The surface covered by the binder comprised a stretch of β-strands, an adjoining loop and one face of a helix on a UrcA family protein from Pseudomonadota. The binder was a nanobody (VHH) of 119 residues. Nothing was measured in the laboratory; all structures and outcomes were computed.

Target sequence: MILSLILAFAVQEAPQDELNIEVVGRRLAAISATVSQGAGGKLGCALSETSGYAKLDEQLCRTATACVRKGARDSAGVKACIDKRKPALLADFKRSWRTGQ

Starting nanobody: EVQLLESGGGEVQPGGSLRLSCAASGFIIRKYLVSWYRQAPGKQREWVSHIAKSGSTYYAESVKGRFTISRDNAKNTLYLQMSSLRAEDTAVYYCARLRPGKWFIPNVWGQGTLVTVKP

Predicted starting complex, target first:
């Protein structure tokens, strides 16, 4: 019984590049970003959850604030603009994953 | 151990008010960005409000003028005063501590407290 629990914890599913990227792709699709204007007119960005990777979260927020600067005016417009750019964000993540592991 | 414990949810009539509390333990609330989020049935979790370390407050457009975020540093507690409640405010409300940095990215979550605005 104890040995079986230790074996279950010791036998982690080895991370695979394709499995990790697929999980990140699904999270990225599900994450929403909300842009707000703070003191001094600077744009802030809040994510509904983390992607699990700090650089990807940062890029998502940079994308969201860029969408507002380009003229997206309401939450639907911002969402549409971000959704259009999520495939490119995932592609950039895949490239950095292969080179920077 | 870092924990966030929400309370104060319940049923309320449209136009009513509720005050949510989020008791923080394992860290000093004034030293972090802390936020309220909510998740309505069938929808993605969305940001509602946060209070900066400086005390400056920020709100989603959908709640501006109706909700007020505050904190009590002596009680290590975050609050959300909700008024003029509408059916679309029905959701599970979560307290979150954000990752240090420029962006508002949740790192630690509470368990949530349910707010139901009955028609």
């Amino acid at each position: 019984m104890i040995l079986s629990l230790i074996l279950a914890f010791a036998v982690q599913e080895a991370p695979q590049d394709e499995l990790n990227i697929e999980v990140v792709g699904r999270r990225l699709a599900a994450i929403s970003a909300t842009v707000s204007q703070g003191a001094g007119g600077k744009l802030g960005c809040a994510l509904s959850e983390t992607s699990g990777y700090a650089k990807l979260d940062e890029q998502l927020c940079r994308t969201a604030t860029a969408c507002v600067r380009k003229g997206a005016r309401d939450s639907a417009g911002v969402k549409a603009c971000i959704d259009k750019r999520k495939p490119a964000l995932l592609a950039d993540f895949k490239r950095s994953w292969r080179t920077g592991q | 151990e870092v924990q966030l414990l929400e309370s104060g949810g319940g049923e309320v009539q449209p136009g009513g008010s509720l005050r949510l509390s989020c008791a923080a333990s394992g860290f000093i609330i004034r030293k972090y960005l802390v936020s309220w989020y909510r998740q309505a049935p069938g929808k993605q979790r969305e940001w509602v409000s946060h209070i900066a370390k400086s005390g400056s407050t920020y709100y989603a457009e959908s709640v501006k003028g109706r909700f007020t975020i505050s904190r009590d540093n002596a009680k290590n507690t975050l609050y959300l005063q909700m008024s003029s409640l509408r059916a679309e405010d029905t959701a599970v409300y979560y307290c979150a501590r954000l990752r240090p940095g420029k962006w508002f990215i949740p790192n630690v979550w509470g368990q949530g407290t349910l707010v139901t605005v009955k028609p």

Residues were numbered sequentially along each chain, not by an antibody scheme. Each variant was made from, and compared with, the best design at that point, termed the parent sequence.

The first change, W103N, replaced a CDR3 tryptophan that lay against target Cys45 on a strand and Glu58, Cys61 and Thr65 on the helix. Predicted affinity fell sharply. The variant could not be placed reliably on the target, probably because a small, polar asparagine could not span strand and helix as the indole had.

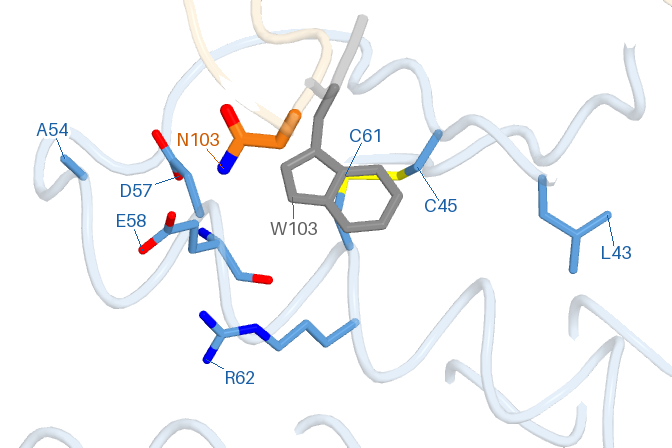
W103N, with the old side chain in gray, the new one in orange and target residues, including Cys45, Glu58 and Cys61, in blue. Dashes in these pictures mark polar contacts in a single prediction; the text follows the consensus of the predictions, so the two can differ.

R99D and I105L were combined in CDR3. Arg99 had hydrogen-bonded to target Thr50 and formed a salt bridge with Asp57, while Ile105 touched both residues and target Leu47. The pair left the modelled hold on the target much looser, with no dependable binding geometry. An aspartate may have been repelled by Asp57, although the two effects were not separated.

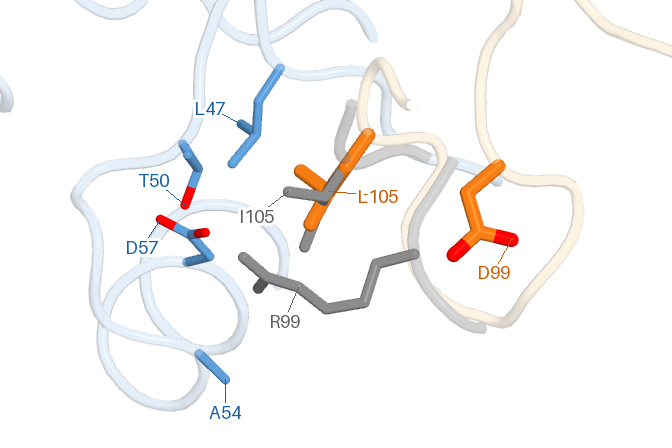
R99D and I105L beside target Leu47, Thr50, Ala54 and Asp57.

I105V removed one carbon from the side chain resting on target Leu47, Thr50 and Asp57. In silico, this looked like a major downgrade. No trustworthy complex emerged, suggesting that the interface of this parent sequence had little tolerance for lost nonpolar packing.

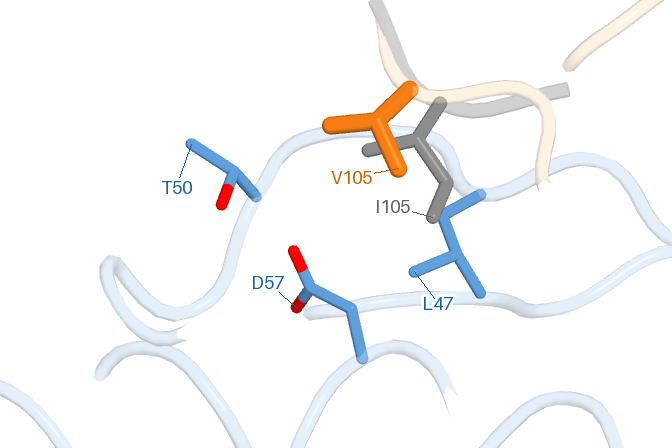
I105V with target Leu47, Thr50 and Asp57.

P106N exchanged the CDR3 proline that lay against Glu49 in the target loop. It was predicted to be a strongly affinity-reducing change, and the binder's position became uncertain. Proline restricts backbone rotation, so its ring may have held CDR3 in a shape that fitted the target.

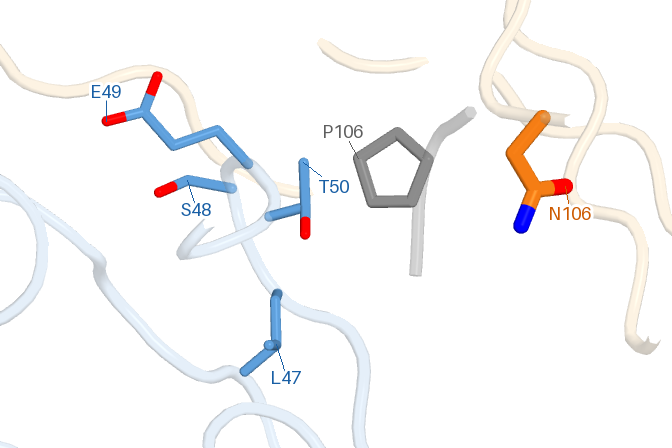
P106N overlaid on the earlier design's pose, near target Leu47, Ser48, Glu49 and Thr50.

R99P with W103N altered both the arginine paired with target Asp57 and the tryptophan covering target Cys45 and the helix. Computed binding deteriorated greatly, and no new contacts could be assigned. W103N had done similar damage alone, so the proline's own effect remained unknown.

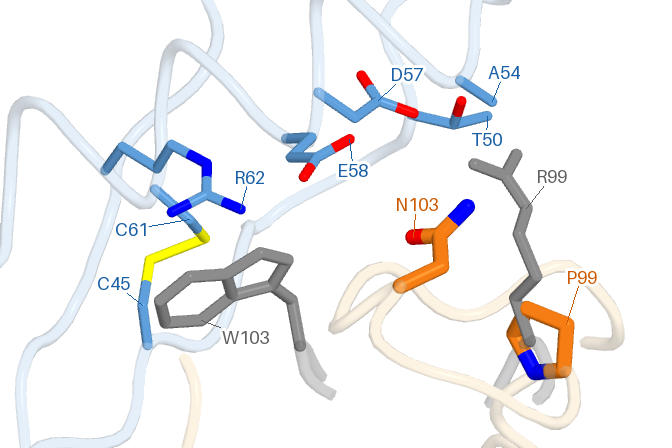
R99P and W103N overlaid on the earlier design's pose, with target Cys45, Thr50, Asp57 and Cys61.

In CDR2, Y58I replaced a tyrosine that only grazed Gly38 on a target strand. Predicted affinity rose, and the variant became the parent sequence. Ile58 brushed target Ser36 and Gly38, while framework Gln44 lost its packing against target Ala30. These faint contacts did not explain the gain.

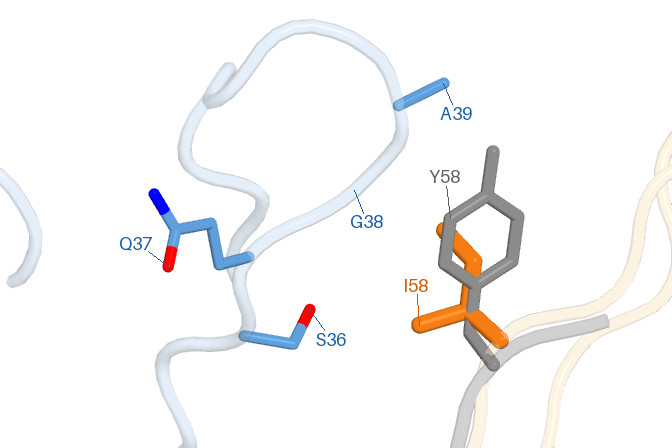
Y58I beside target Ser36, Gln37, Gly38 and Ala39.

R99D was next paired with W103G. In this parent sequence Arg99 touched target Ala54 as well as Thr50 and Asp57, and Trp103 still bridged strand and helix. The predicted grip became far looser, leaving no well-defined complex. Charge reversal near Asp57 and removal of the indole were both plausible causes.

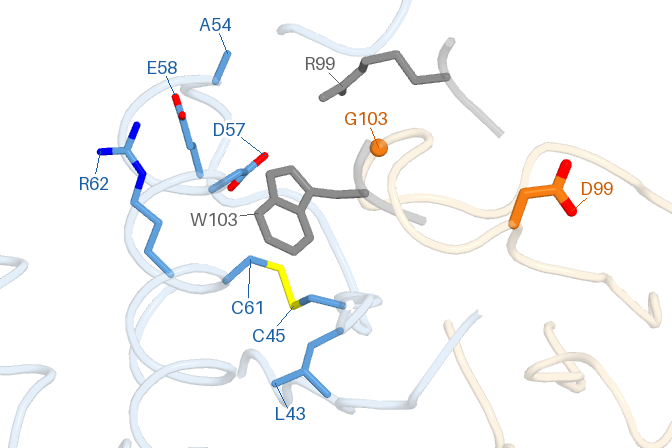
R99D and W103G with target residues including Cys45, Ala54, Asp57 and Cys61.

I105L and P106G changed neighbouring CDR3 residues that together covered target Leu47, Glu49, Thr50 and Asp57. The calculation indicated a severe downgrade and gave no reliable placement. Glycine may have made the loop too flexible, or leucine's different branching may have fitted poorly.

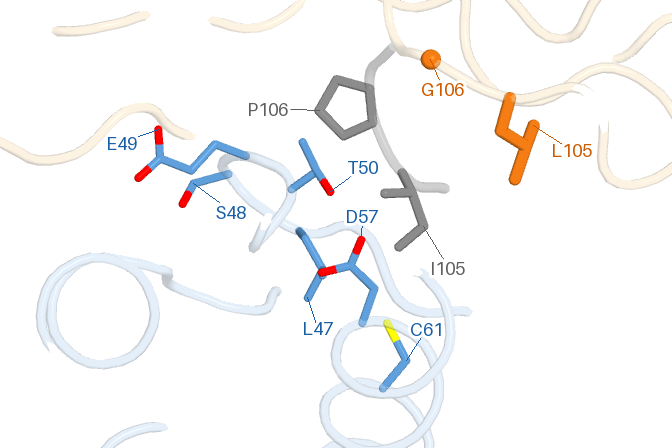
I105L and P106G overlaid on the earlier design's pose, near target Leu47, Glu49, Thr50 and Asp57.

P106I put a branched hydrocarbon in place of the proline beside target Glu49. The change was computed to reduce affinity greatly, and its contacts could not be established. Nonpolar character alone thus seemed insufficient, consistent with a role for the proline ring in shaping the loop.

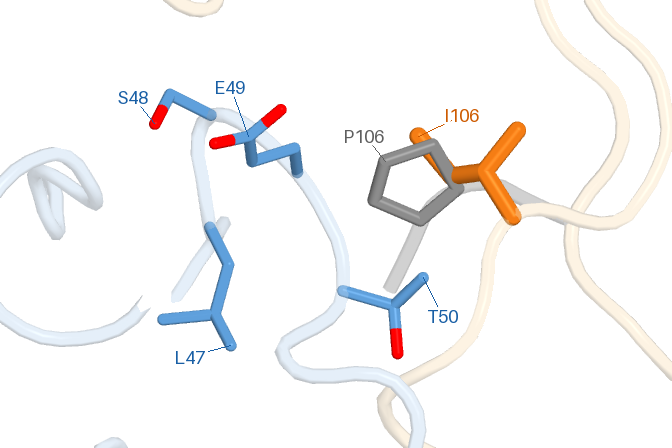
P106I overlaid on the earlier design's pose, with target Leu47, Ser48, Glu49 and Thr50.

N107L replaced a CDR3 asparagine that had no persistent contact with the target. Predicted binding improved, and the change joined Y58I in the parent sequence. Leu107 settled against target Thr50, and framework Gln44 gained a hydrogen bond to target Ser32. Leucine probably offered the threonine's methyl group a nonpolar partner, extending the area covered by CDR3.

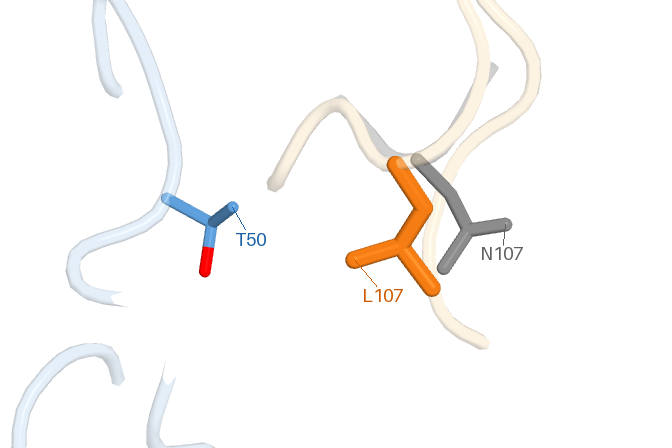
N107L next to target Thr50.

Y32D introduced a negative charge in CDR1, at a tyrosine that made no lasting target contact. Predicted affinity stayed about the same, and the variant was not retained. Asp32 did not engage the target either, which likely accounted for the lack of effect.

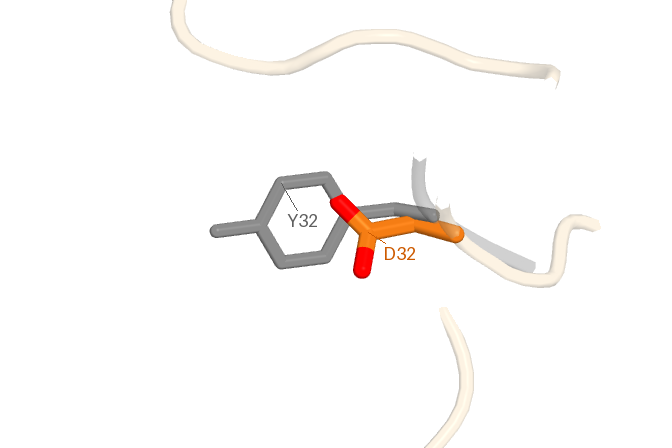
Y32D, with no target residue near enough to be drawn.

Y32D was then combined with I58Y, which restored the CDR2 tyrosine. Tyr32 had not engaged the target, and Ile58 had only skimmed target Ser36, Gln37 and Gly38. The modelled hold became tighter, and both changes were carried forward. Asp32 still had no steady partner, but Tyr58 now lay against those three residues and target Gly44. Binder Phe104 also reached Gly44, and binder Pro106 reached target Leu47. Since Y32D alone had been neutral, the broad ring lying across the strands was the likelier contributor, though help from Asp32 was not excluded. Isoleucine had been preferred earlier, so the better residue at position 58 apparently depended on the rest of the binder.

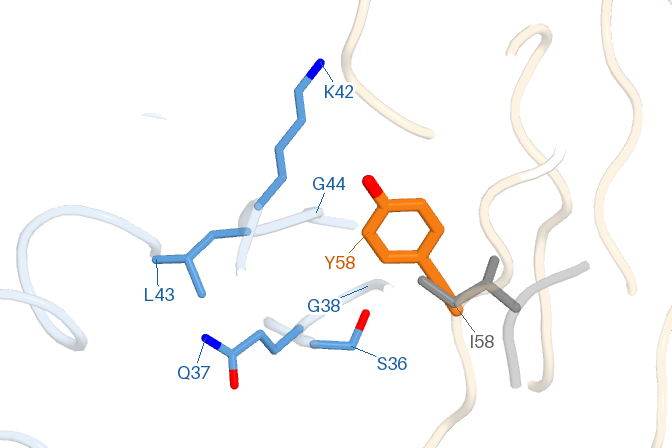
I58Y with target residues including Ser36, Gln37, Gly38 and Gly44.

F104H altered a CDR3 residue whose ring covered target Gly44, Cys45 and Ala46 and whose backbone hydrogen-bonded to those of Cys45 and Leu47. In silico, it appeared a large downgrade. His104 kept the backbone bonds and the packing against Cys45 and Ala46 but lost Gly44. The polar imidazole probably suited this largely nonpolar patch less well than a phenyl ring.

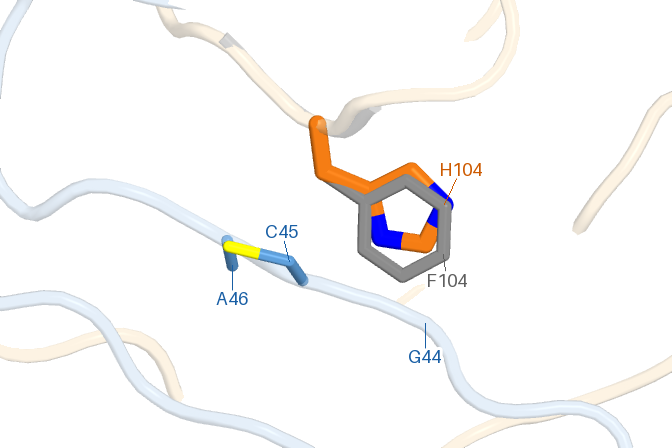
F104H against target Gly44, Cys45 and Ala46.

I105V was made again in the current parent sequence, where Ile105 still touched target Leu47, Thr50 and Asp57. This time it was predicted to be roughly affinity-neutral, and isoleucine was kept. Val105 preserved the same contacts. The broader packing elsewhere in the interface may have buffered a loss that the starting design could not absorb.

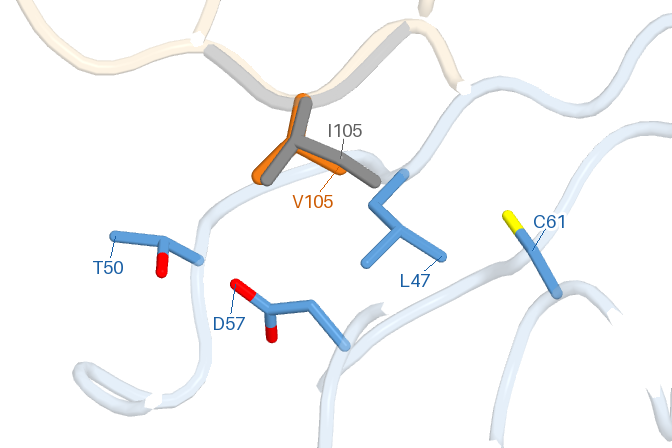
I105V with target Leu47, Thr50, Asp57 and Cys61.

W103G with I105F removed the indole from target Cys45 and the helix while enlarging the side chain on target Leu47, Thr50 and Asp57. Computed binding deteriorated sharply, and no credible arrangement was found. The added ring evidently did not compensate for the missing one and may itself have been too bulky.

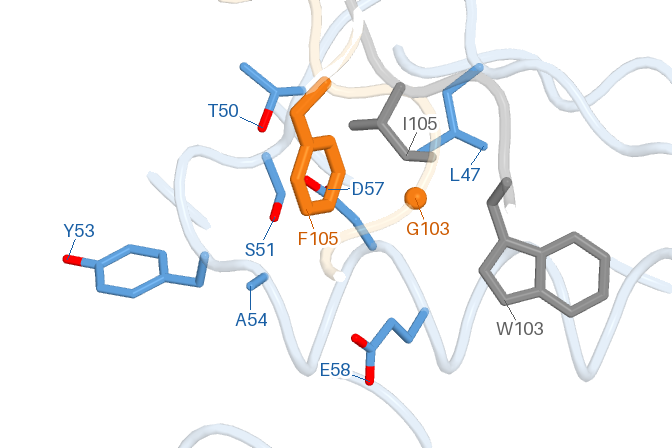
W103G and I105F overlaid on the earlier design's pose, near target Leu47, Thr50, Asp57 and Glu58.

Y58G deleted the CDR2 side chain lying across target Ser36, Gln37, Gly38 and Gly44. Predicted affinity went down. Gly58 made no stable contact, and binder Trp47, Phe104 and Pro106 lost their packing against target Thr34, Gly44 and Leu47, respectively. In this background, the tyrosine seemed to help seat other parts of the interface.

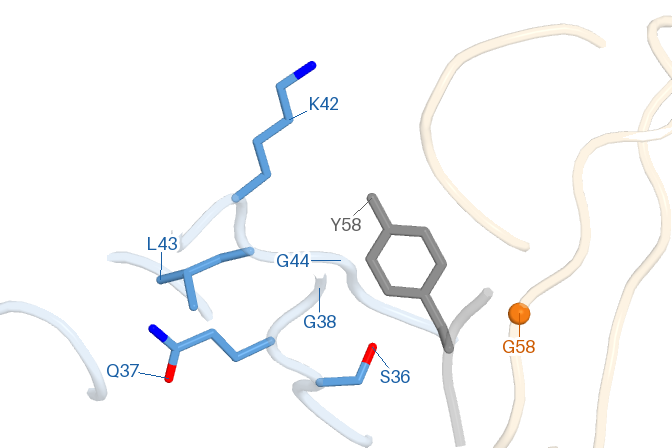
Y58G with target residues including Ser36, Gln37, Gly38 and Gly44.

P106Q replaced the proline that now touched both Leu47 and Glu49 of the target. It left the expected hold much looser, without a clearly defined complex. Even this parent sequence appeared to rely on proline's compact, constrained ring.

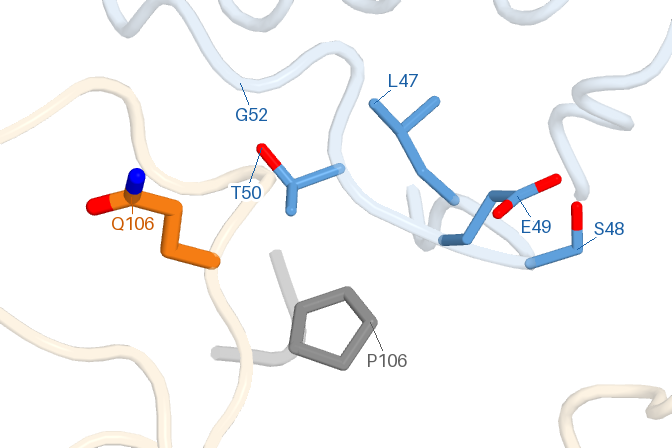
P106Q overlaid on the earlier design's pose, beside target Leu47, Ser48, Glu49 and Thr50.

F104S substituted a small hydroxyl side chain for the ring over target Gly44, Cys45 and Ala46. It was predicted to be an affinity-reducing change. Ser104 kept the backbone bonds to target Cys45 and Leu47 but packed only against Ala46, while binder Trp103 gained contact with Gly44. Reduced nonpolar coverage probably caused the decline, although the contacts did not clearly explain why serine cost less than histidine.

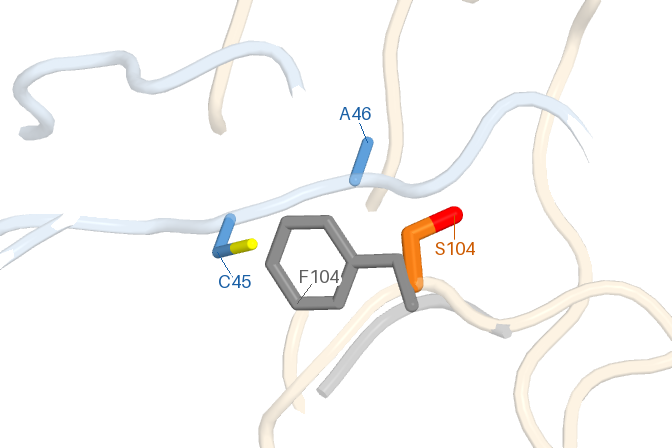
F104S, with the old binder overlaid on the new pose, beside target Cys45 and Ala46.

The best design overall was the variant produced by Y32D with I58Y. Because position 58 had returned to tyrosine, it differed from the start only by Y32D and N107L. Its predicted binding was far better than that of the start, and its interface was modelled with confidence.

Final nanobody: EVQLLESGGGEVQPGGSLRLSCAASGFIIRKDLVSWYRQAPGKQREWVSHIAKSGSTYYAESVKGRFTISRDNAKNTLYLQMSSLRAEDTAVYYCARLRPGKWFIPLVWGQGTLVTVKP

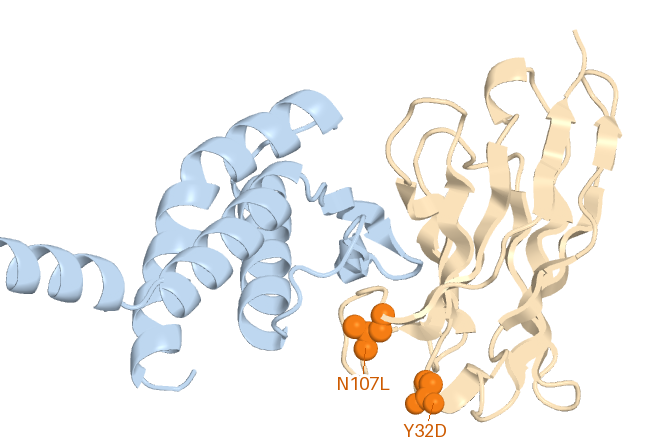
The whole final complex, with the target in pale blue, the binder in pale orange and the side chains that differ from the start as orange spheres.

Taken together, the predictions favored a binder that laid a largely hydrophobic CDR3 along the target strand from Gly44 to Leu47 and over the neighbouring loop and helix. They favored tryptophan at 103 to bridge strand and helix, phenylalanine at 104 to cover the strand beside the backbone hydrogen bonds, and proline at 106. Position 105 was suited by a β-branched hydrocarbon, with isoleucine safer than valine, and position 107 by leucine against target Thr50. Binder Arg99 supplied a positive partner for target Asp57, although it was never changed alone.

Outside CDR3, Tyr58 covered the target strands in the final background, while position 32 tolerated either tyrosine or aspartate. Framework Tyr37 and Gln44 hydrogen-bonded to the target backbone at Leu47 and Ala30, respectively, and framework Trp47 rested on target Thr34, Ser36 and Ala46; none of these three was varied. The predictions disfavored small or polar replacements at 103 and 104, every tested substitute for Pro106, glycine at 58 and, less certainly, an acidic residue facing target Asp57.